Interviewer: The target is a Pseudomonas ATPase AAA-type core domain-containing protein, possibly just one domain of it: MTIPTPRSCLVHGPQGCGKTTNSKAIAKALGLAHVLDSWTPGQATPLLNTLVLTNAFEPNWHFKGRVLSFDQAMQLVDQQVAQP

The starting binder is an antibody Fv: VH: EVQLVQSGAEVKKPGSSVKVSCKASGGTSNVYIVSWVRQAPGQGLEWMGGILVFVGSVNYAQKFQGRVTITADESTSTAYMELSSLRSEDTAVYYCARQDLLSKNPGPSWGQGTLVTVSS VL: NFMLTQPHSVSESPGKTVTISCTRSSGSITSLYVYWYQQRPGSAPTTVIYRNSNRPSGVPDRFSGSIDSSSNSASLTISGLKTEDEADYYCQSFDDTNLTEVFGGGTKLTVL

A model of the two together, with the target as the first chain:
Amino acid sequence: MTIPTPRSCLVHGPQGCGKTTNSKAIAKALGLAHVLDSWTPGQATPLLNTLVLTNAFEPNWHFKGRVLSFDQAMQLVDQQVAQP
Amino acid sequence: EVQLVQSGAEVKKPGSSVKVSCKASGGTSNVYIVSWVRQAPGQGLEWMGGILVFVGSVNYAQKFQGRVTITADESTSTAYMELSSLRSEDTAVYYCARQDLLSKNPGPSWGQGTLVTVSS
Amino acid sequence: NFMLTQPHSVSESPGKTVTISCTRSSGSITSLYVYWYQQRPGSAPTTVIYRNSNRPSGVPDRFSGSIDSSSNSASLTISGLKTEDEADYYCQSFDDTNLTEVFGGGTKLTVL
Repeated sequence: MTIPTPRSCLVHGPQGCGKTTNSKAIAKALGLAHVLDSWTPGQATPLLNTLVLTNAFEPNWHFKGRVLSFDQAMQLVDQQVAQP
Repeated sequence: EVQLVQSGAEVKKPGSSVKVSCKASGGTSNVYIVSWVRQAPGQGLEWMGGILVFVGSVNYAQKFQGRVTITADESTSTAYMELSSLRSEDTAVYYCARQDLLSKNPGPSWGQGTLVTVSS
Repeated sequence: NFMLTQPHSVSESPGKTVTISCTRSSGSITSLYVYWYQQRPGSAPTTVIYRNSNRPSGVPDRFSGSIDSSSNSASLTISGLKTEDEADYYCQSFDDTNLTEVFGGGTKLTVL
């Protein structure tokens, strides 16, 4: 049986905002298996199954609108995990 | 307010497949989950699977793994659930439910249900 | 895998208060959010509580949701019962290990 592979998502935010620390929680919330940290636009663009973390902010057409700010990604995490 | 309209009732023979659609209007978020839940006559709600439409990641209940396929078409705001190798015990009302994960009013909102009857 | 266990049925008189429990069999009820759905006979479910204790717009404030970590359960409380509250009620949570949604078995509320 073949399960479709999800598309990659780009998460952007300034250096030190917590992207790396929260990468596993964000990837889990999105259903993505891999994390590519510290990506810049000149690097290869993983199209599938990858949470891509970057300090750059720009709409990236390679991700076809699958772009979240770090704040939105953390909102997604918080909405799926109960907070005391 | 998100509203969900499902495709109409179907009568199917054992061994065939059914594909139910769930079209949304009024959604304000592009980050949402569509879940499929069925209810056999006189029984409770049973989760079949769901799709996070934003990236297309899917999860299925183990009971339905291999028989169910959940997909979505973002351009038409429509999700689909296909169940194959139908048996009489698959006779149920099939619901879609949509939760907008980044919305202040996330739902879920529920579709009206689609009756699928499997009979010889 | 865990189960959510609800009483099969509850009944109470109009104007009174009823509480429907939803007990998680393993792992903590506090780990992920609990939702409550109302299903009147012949109708689709509707959401009455989301994320443990929040009411969607249009749901009366006599519906409330709560979590009790000591009994590992969630509860739906309906005060000032009305005959229109007669319905089946389901709790639902998430299993983030198996990435599934888990529904309780449902509770039939009769208002006599």

Where do they meet?

Designer: Numbering sequentially along each chain, heavy-chain CDR-H2 lies against target P6, R7, C9, L30, R66 and L68. CDR-H3 meets the target helix around L76 and Q79, while the light chain reaches target K28 and D78 through A82. All structures and binding effects here are computed, not measured.

Interviewer: Is binding enhanced by the heavy-chain V55A mutation?

Designer: No, predicted binding is greatly diminished. Valine rests against target P6 and makes a backbone hydrogen bond with R7. With alanine, no reliable binding pose emerges, perhaps because the smaller side chain cannot seat the loop.

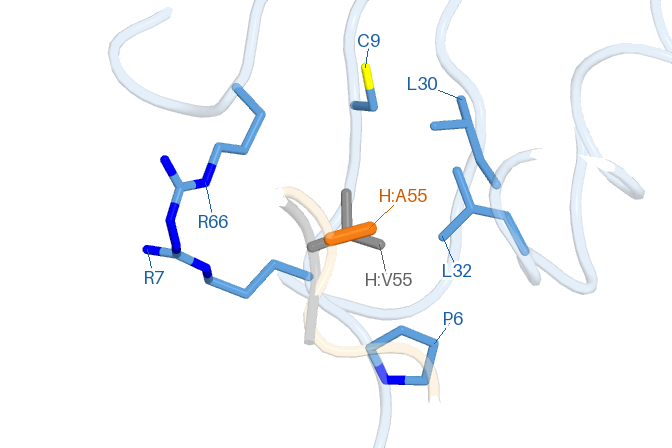
Heavy-chain V55A near target P6 and R7, with the old side chain gray, the new one orange and target residues blue. Only one of the repeated predictions is pictured each time, with dashes for its possible hydrogen bonds; the discussion ignores those that don't recur across predictions.

Interviewer: Does heavy-chain G56Y with V58I sacrifice binding strength?

Designer: No, predicted strength improves. Glycine only grazes the target and valine has no steady contact, whereas tyrosine lies against target R7 and isoleucine reaches I3 and P4. The added packing may outweigh lost contacts with target P6 and L30, though neither mutation can be credited alone. Both enter the working design.

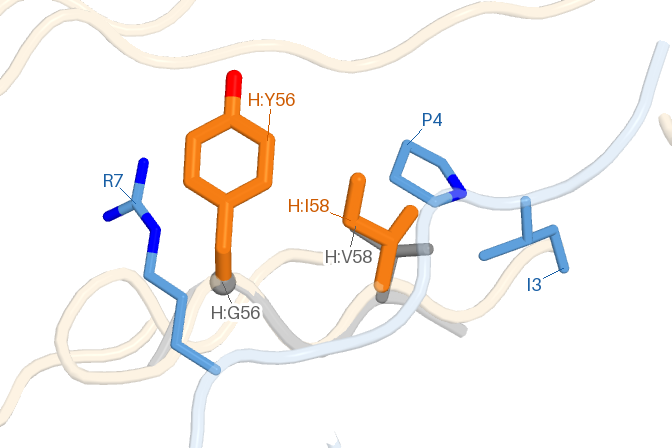
Heavy-chain G56Y and V58I with target I3, P4 and R7.

Interviewer: In what direction, if any, would heavy-chain V55D with light-chain Y33W move binding?

Designer: Sharply downward, by prediction. The valine touches target L32 and bonds to R7's backbone, and the tyrosine spans target D78 through A82. The variant cannot be placed reliably. Burying a charge or enlarging the ring could each be responsible.

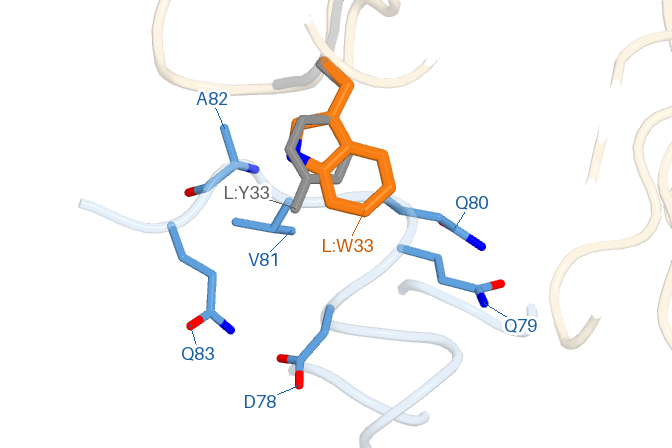
Light-chain Y33W, laid onto the earlier pose, beside target D78 through Q83.

Interviewer: Would heavy-chain F54D make the binder better?

Designer: Probably not; it looks far worse. Phenylalanine nestles against target C9, R66 and L68, while aspartate leaves the pose uncertain. Despite the arginine, this patch seems to favor a nonpolar ring over a negative charge.

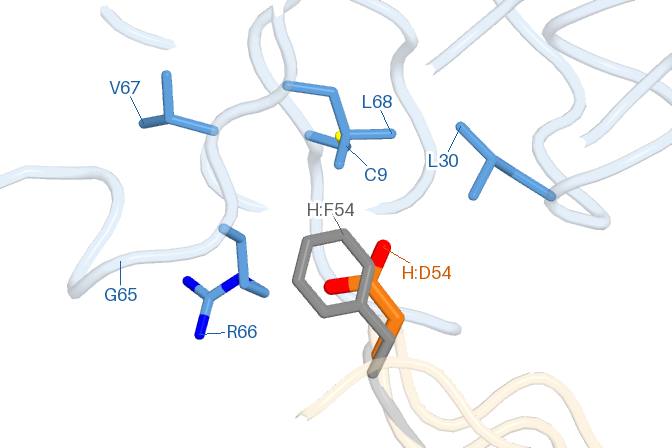
Heavy-chain F54D, laid onto the earlier pose, near target C9, R66 and L68.

Interviewer: Is binding enhanced by light-chain L99R?

Designer: Yes, predicted binding is enhanced. In the working design, leucine has no lasting contact. Arginine hydrogen-bonds to the backbone of target K28 and touches G31, so its length and polar tip plausibly suit this spot. It is carried forward.

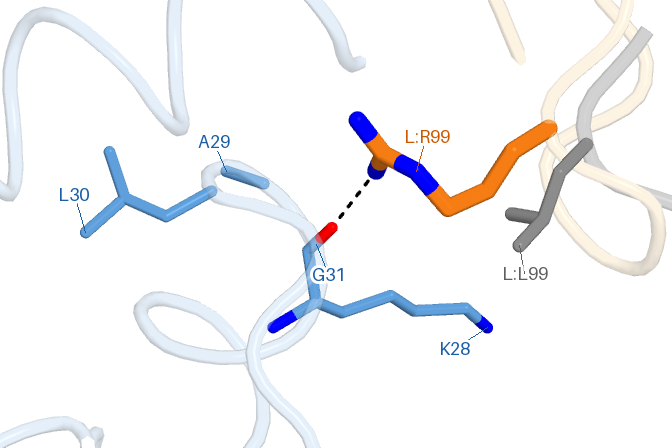
Light-chain L99R beside target K28 through G31.

Interviewer: Does heavy-chain L52V with S57T sacrifice strength?

Designer: No, predicted strength is roughly preserved. Valine loses leucine's contact with target L30, while threonine, replacing a scarcely engaged serine, bonds to L30's backbone and touches G31. Loss and gain may cancel, and neither mutation is kept.

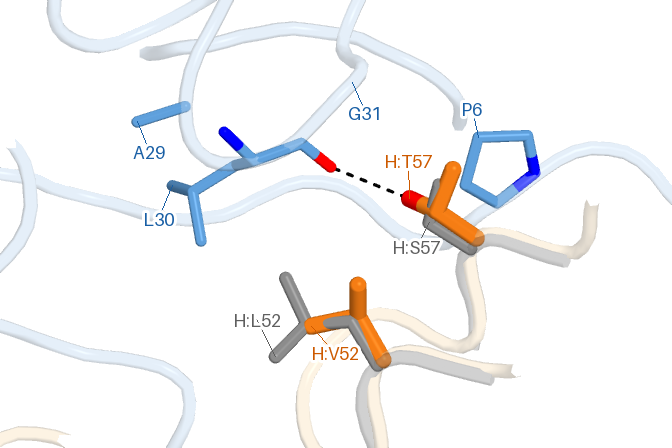
Heavy-chain L52V and S57T near target L30 and G31.

Interviewer: Which way, if any, would heavy-chain S57I move binding?

Designer: Far downward, in the prediction. Isoleucine presses on target P6 and G31, which serine only brushes, and light-chain D96 loses its packing against target K28. Other contacts appear too, so the contacts don't explain so large a drop.

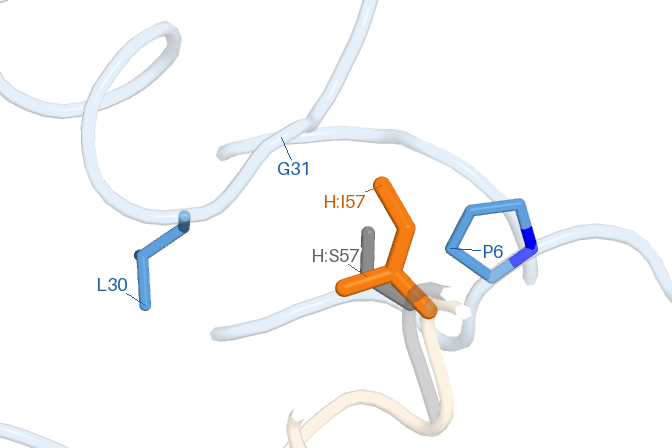
Heavy-chain S57I with target P6, L30 and G31.

Interviewer: Would heavy-chain L52T make the binder better?

Designer: Probably not; it looks much worse. The contact with target L30 goes, and heavy-chain F54 leaves target C9. New polar contacts elsewhere apparently cannot replace that hydrophobic packing.

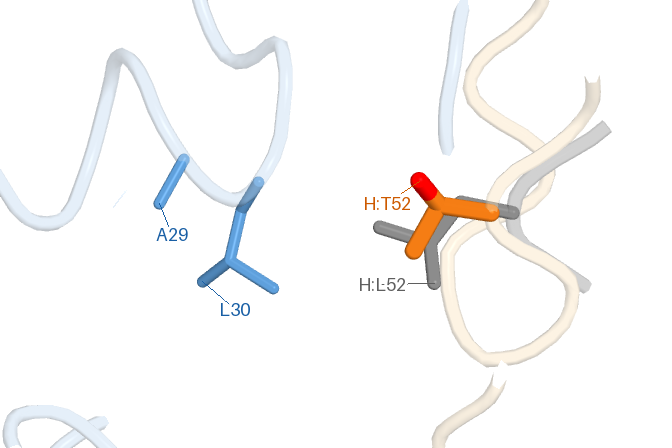
Heavy-chain L52T with target A29 and L30.

Interviewer: Is binding enhanced by heavy-chain S103T?

Designer: Yes, modelled binding is enhanced. Serine hardly meets target Q79, whereas threonine makes a backbone hydrogen bond to it. Light-chain S31 also gains a backbone bond with target A82. The branched side chain may steady CDR-H3, and it joins the working design.

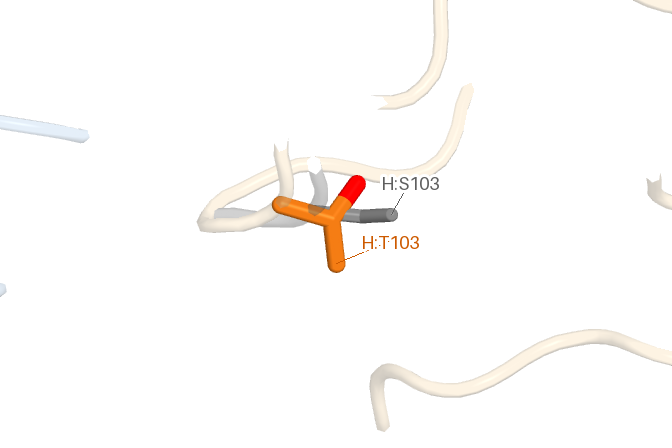
A close-up of heavy-chain S103T.

Interviewer: Does light-chain L32F with Y33L sacrifice strength?

Designer: Yes, a great deal of predicted strength. Position 32 still touches target V81, but position 33 trades its hydrogen bond to target D78's backbone for one with Q80. Heavy-chain L102 and T103 also lose their bonds to target Q79. Those losses may matter, though this trial cannot separate the mutations.

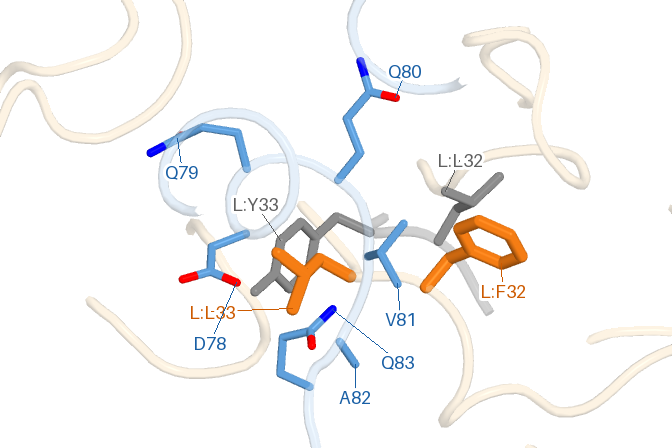
Light-chain L32F and Y33L along target D78 through Q83.

Interviewer: In what direction, if any, would heavy-chain I33F with L52G move binding?

Designer: Steeply downward, as computed. Isoleucine only skims target Q80 and leucine rests on L30, but the variant has no dependable pose. Removing leucine's side chain is a plausible cause, though the bulkier phenylalanine could contribute.

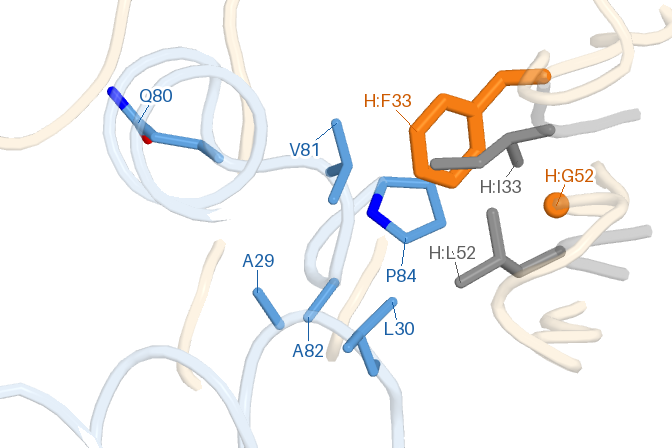
Heavy-chain I33F and L52G with target L30, Q80 and V81.

Interviewer: Would heavy-chain L101I make the binder better?

Designer: Probably not; it looks worse. Isoleucine keeps target L76 and adds Q79, but heavy-chain L102 loses L76, and both it and T103 lose their bonds to Q79. Branching nearer the backbone may disturb these neighbors.

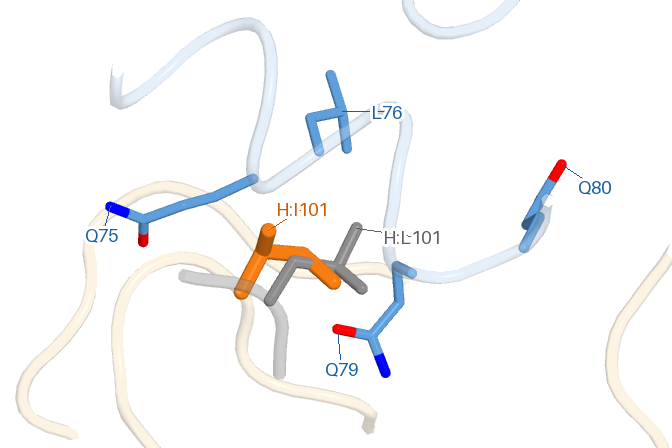
Heavy-chain L101I near target L76 and Q79.

Interviewer: Is binding enhanced by heavy-chain S57F?

Designer: No, predicted binding is essentially unaltered, and serine stays. The ring adds packing against target P6 and G31, perhaps offset by light-chain S31 and R99 losing contacts with target A82 and G31, respectively. Size alone, then, cannot explain isoleucine's result here.

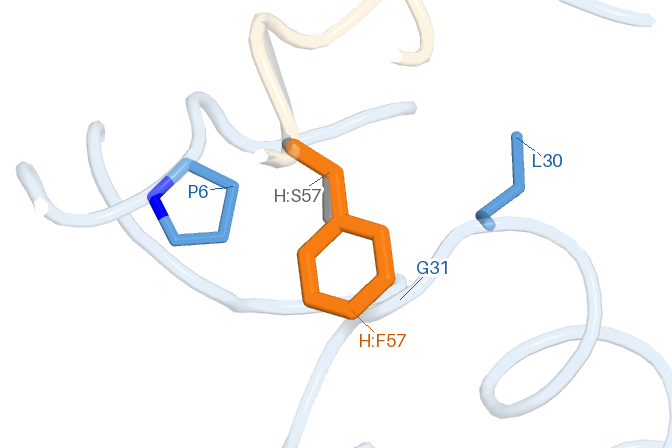
Heavy-chain S57F with target P6, L30 and G31.

Interviewer: Does light-chain Y33V sacrifice strength?

Designer: Yes, predicted strength falls, despite new contacts elsewhere. Valine still meets target Q80 through A82 but loses Q79 and the bond to D78, and light-chain L32 leaves target V81. Tyrosine's reach and hydroxyl seem to suit this stretch.

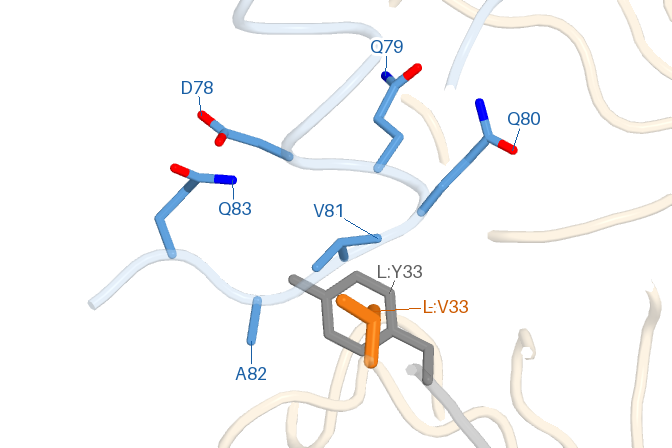
Light-chain Y33V along target D78 through Q83.

Interviewer: Which way, if any, would heavy-chain L52V alone move binding?

Designer: Downward, by prediction. The shorter valine scarcely reaches target L30, and heavy-chain L102 loses contacts with target Q75, L76 and Q79. This hints that heavy-chain S57T compensates in the earlier pair, although the working design differs now.

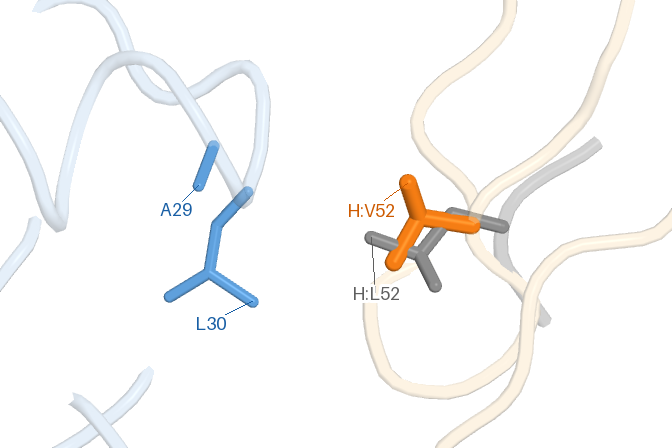
Heavy-chain L52V with target A29 and L30.

Interviewer: Would heavy-chain V55Q make the binder better?

Designer: Probably not; it looks far worse. Glutamine keeps the backbone bond with target R7 and adds a bond and packing at L30. However, the pose shifts, pulling heavy-chain L52 off target L30 and heavy-chain I58 off target I3. The longer polar side chain may fit only at its neighbors' expense.

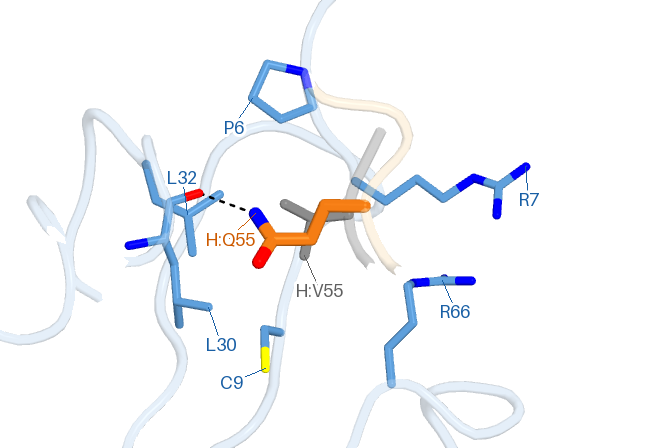
Heavy-chain V55Q near target R7 and L30.

Interviewer: Is binding enhanced by heavy-chain L52Y with Y56L?

Designer: No, expected binding is greatly diminished. The positions still touch target L30 and R7, respectively, so the contacts offer no explanation, and neither mutation can be blamed alone.

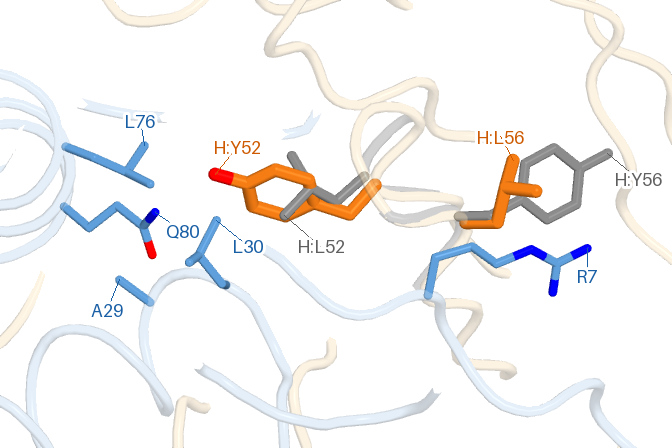
Heavy-chain L52Y and Y56L near target R7 and L30.

Interviewer: Which design is best overall?

Designer: The one carrying heavy-chain G56Y, V58I and S103T with light-chain L99R. It has a confidently modelled interface and is predicted to bind far better than the start: VH: EVQLVQSGAEVKKPGSSVKVSCKASGGTSNVYIVSWVRQAPGQGLEWMGGILVFVYSINYAQKFQGRVTITADESTSTAYMELSSLRSEDTAVYYCARQDLLTKNPGPSWGQGTLVTVSS VL: NFMLTQPHSVSESPGKTVTISCTRSSGSITSLYVYWYQQRPGSAPTTVIYRNSNRPSGVPDRFSGSIDSSSNSASLTISGLKTEDEADYYCQSFDDTNRTEVFGGGTKLTVL

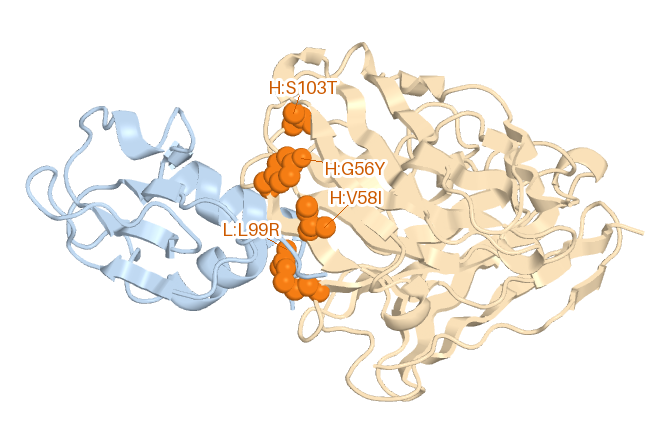
The final complex, with the target pale blue, the binder pale orange and side chains differing from the start as orange spheres.

Interviewer: What does this target want from a binder?

Designer: The predictions favor a largely hydrophobic CDR-H2. In the heavy chain, that means leucine at 52 against target L30, phenylalanine at 54 against C9, R66 and L68, and valine at 55, whose backbone pairs with R7. Heavy-chain Y56 and I58 together extend the packing over target R7, I3 and P4. On the target helix, the predictions favor heavy-chain L101 and L102 against L76, with T103 bonding to Q79.

In the light chain, they favor tyrosine at 33 along target D78 through A82, and arginine at 99 reaching the backbone of target K28. They argue against shortening heavy-chain L52 or light-chain Y33, putting aspartate at heavy-chain 54, making heavy-chain 55 smaller or polar, and placing isoleucine at heavy-chain 57 or 101. A new contact is best judged alongside what the rest of the interface gives up for it.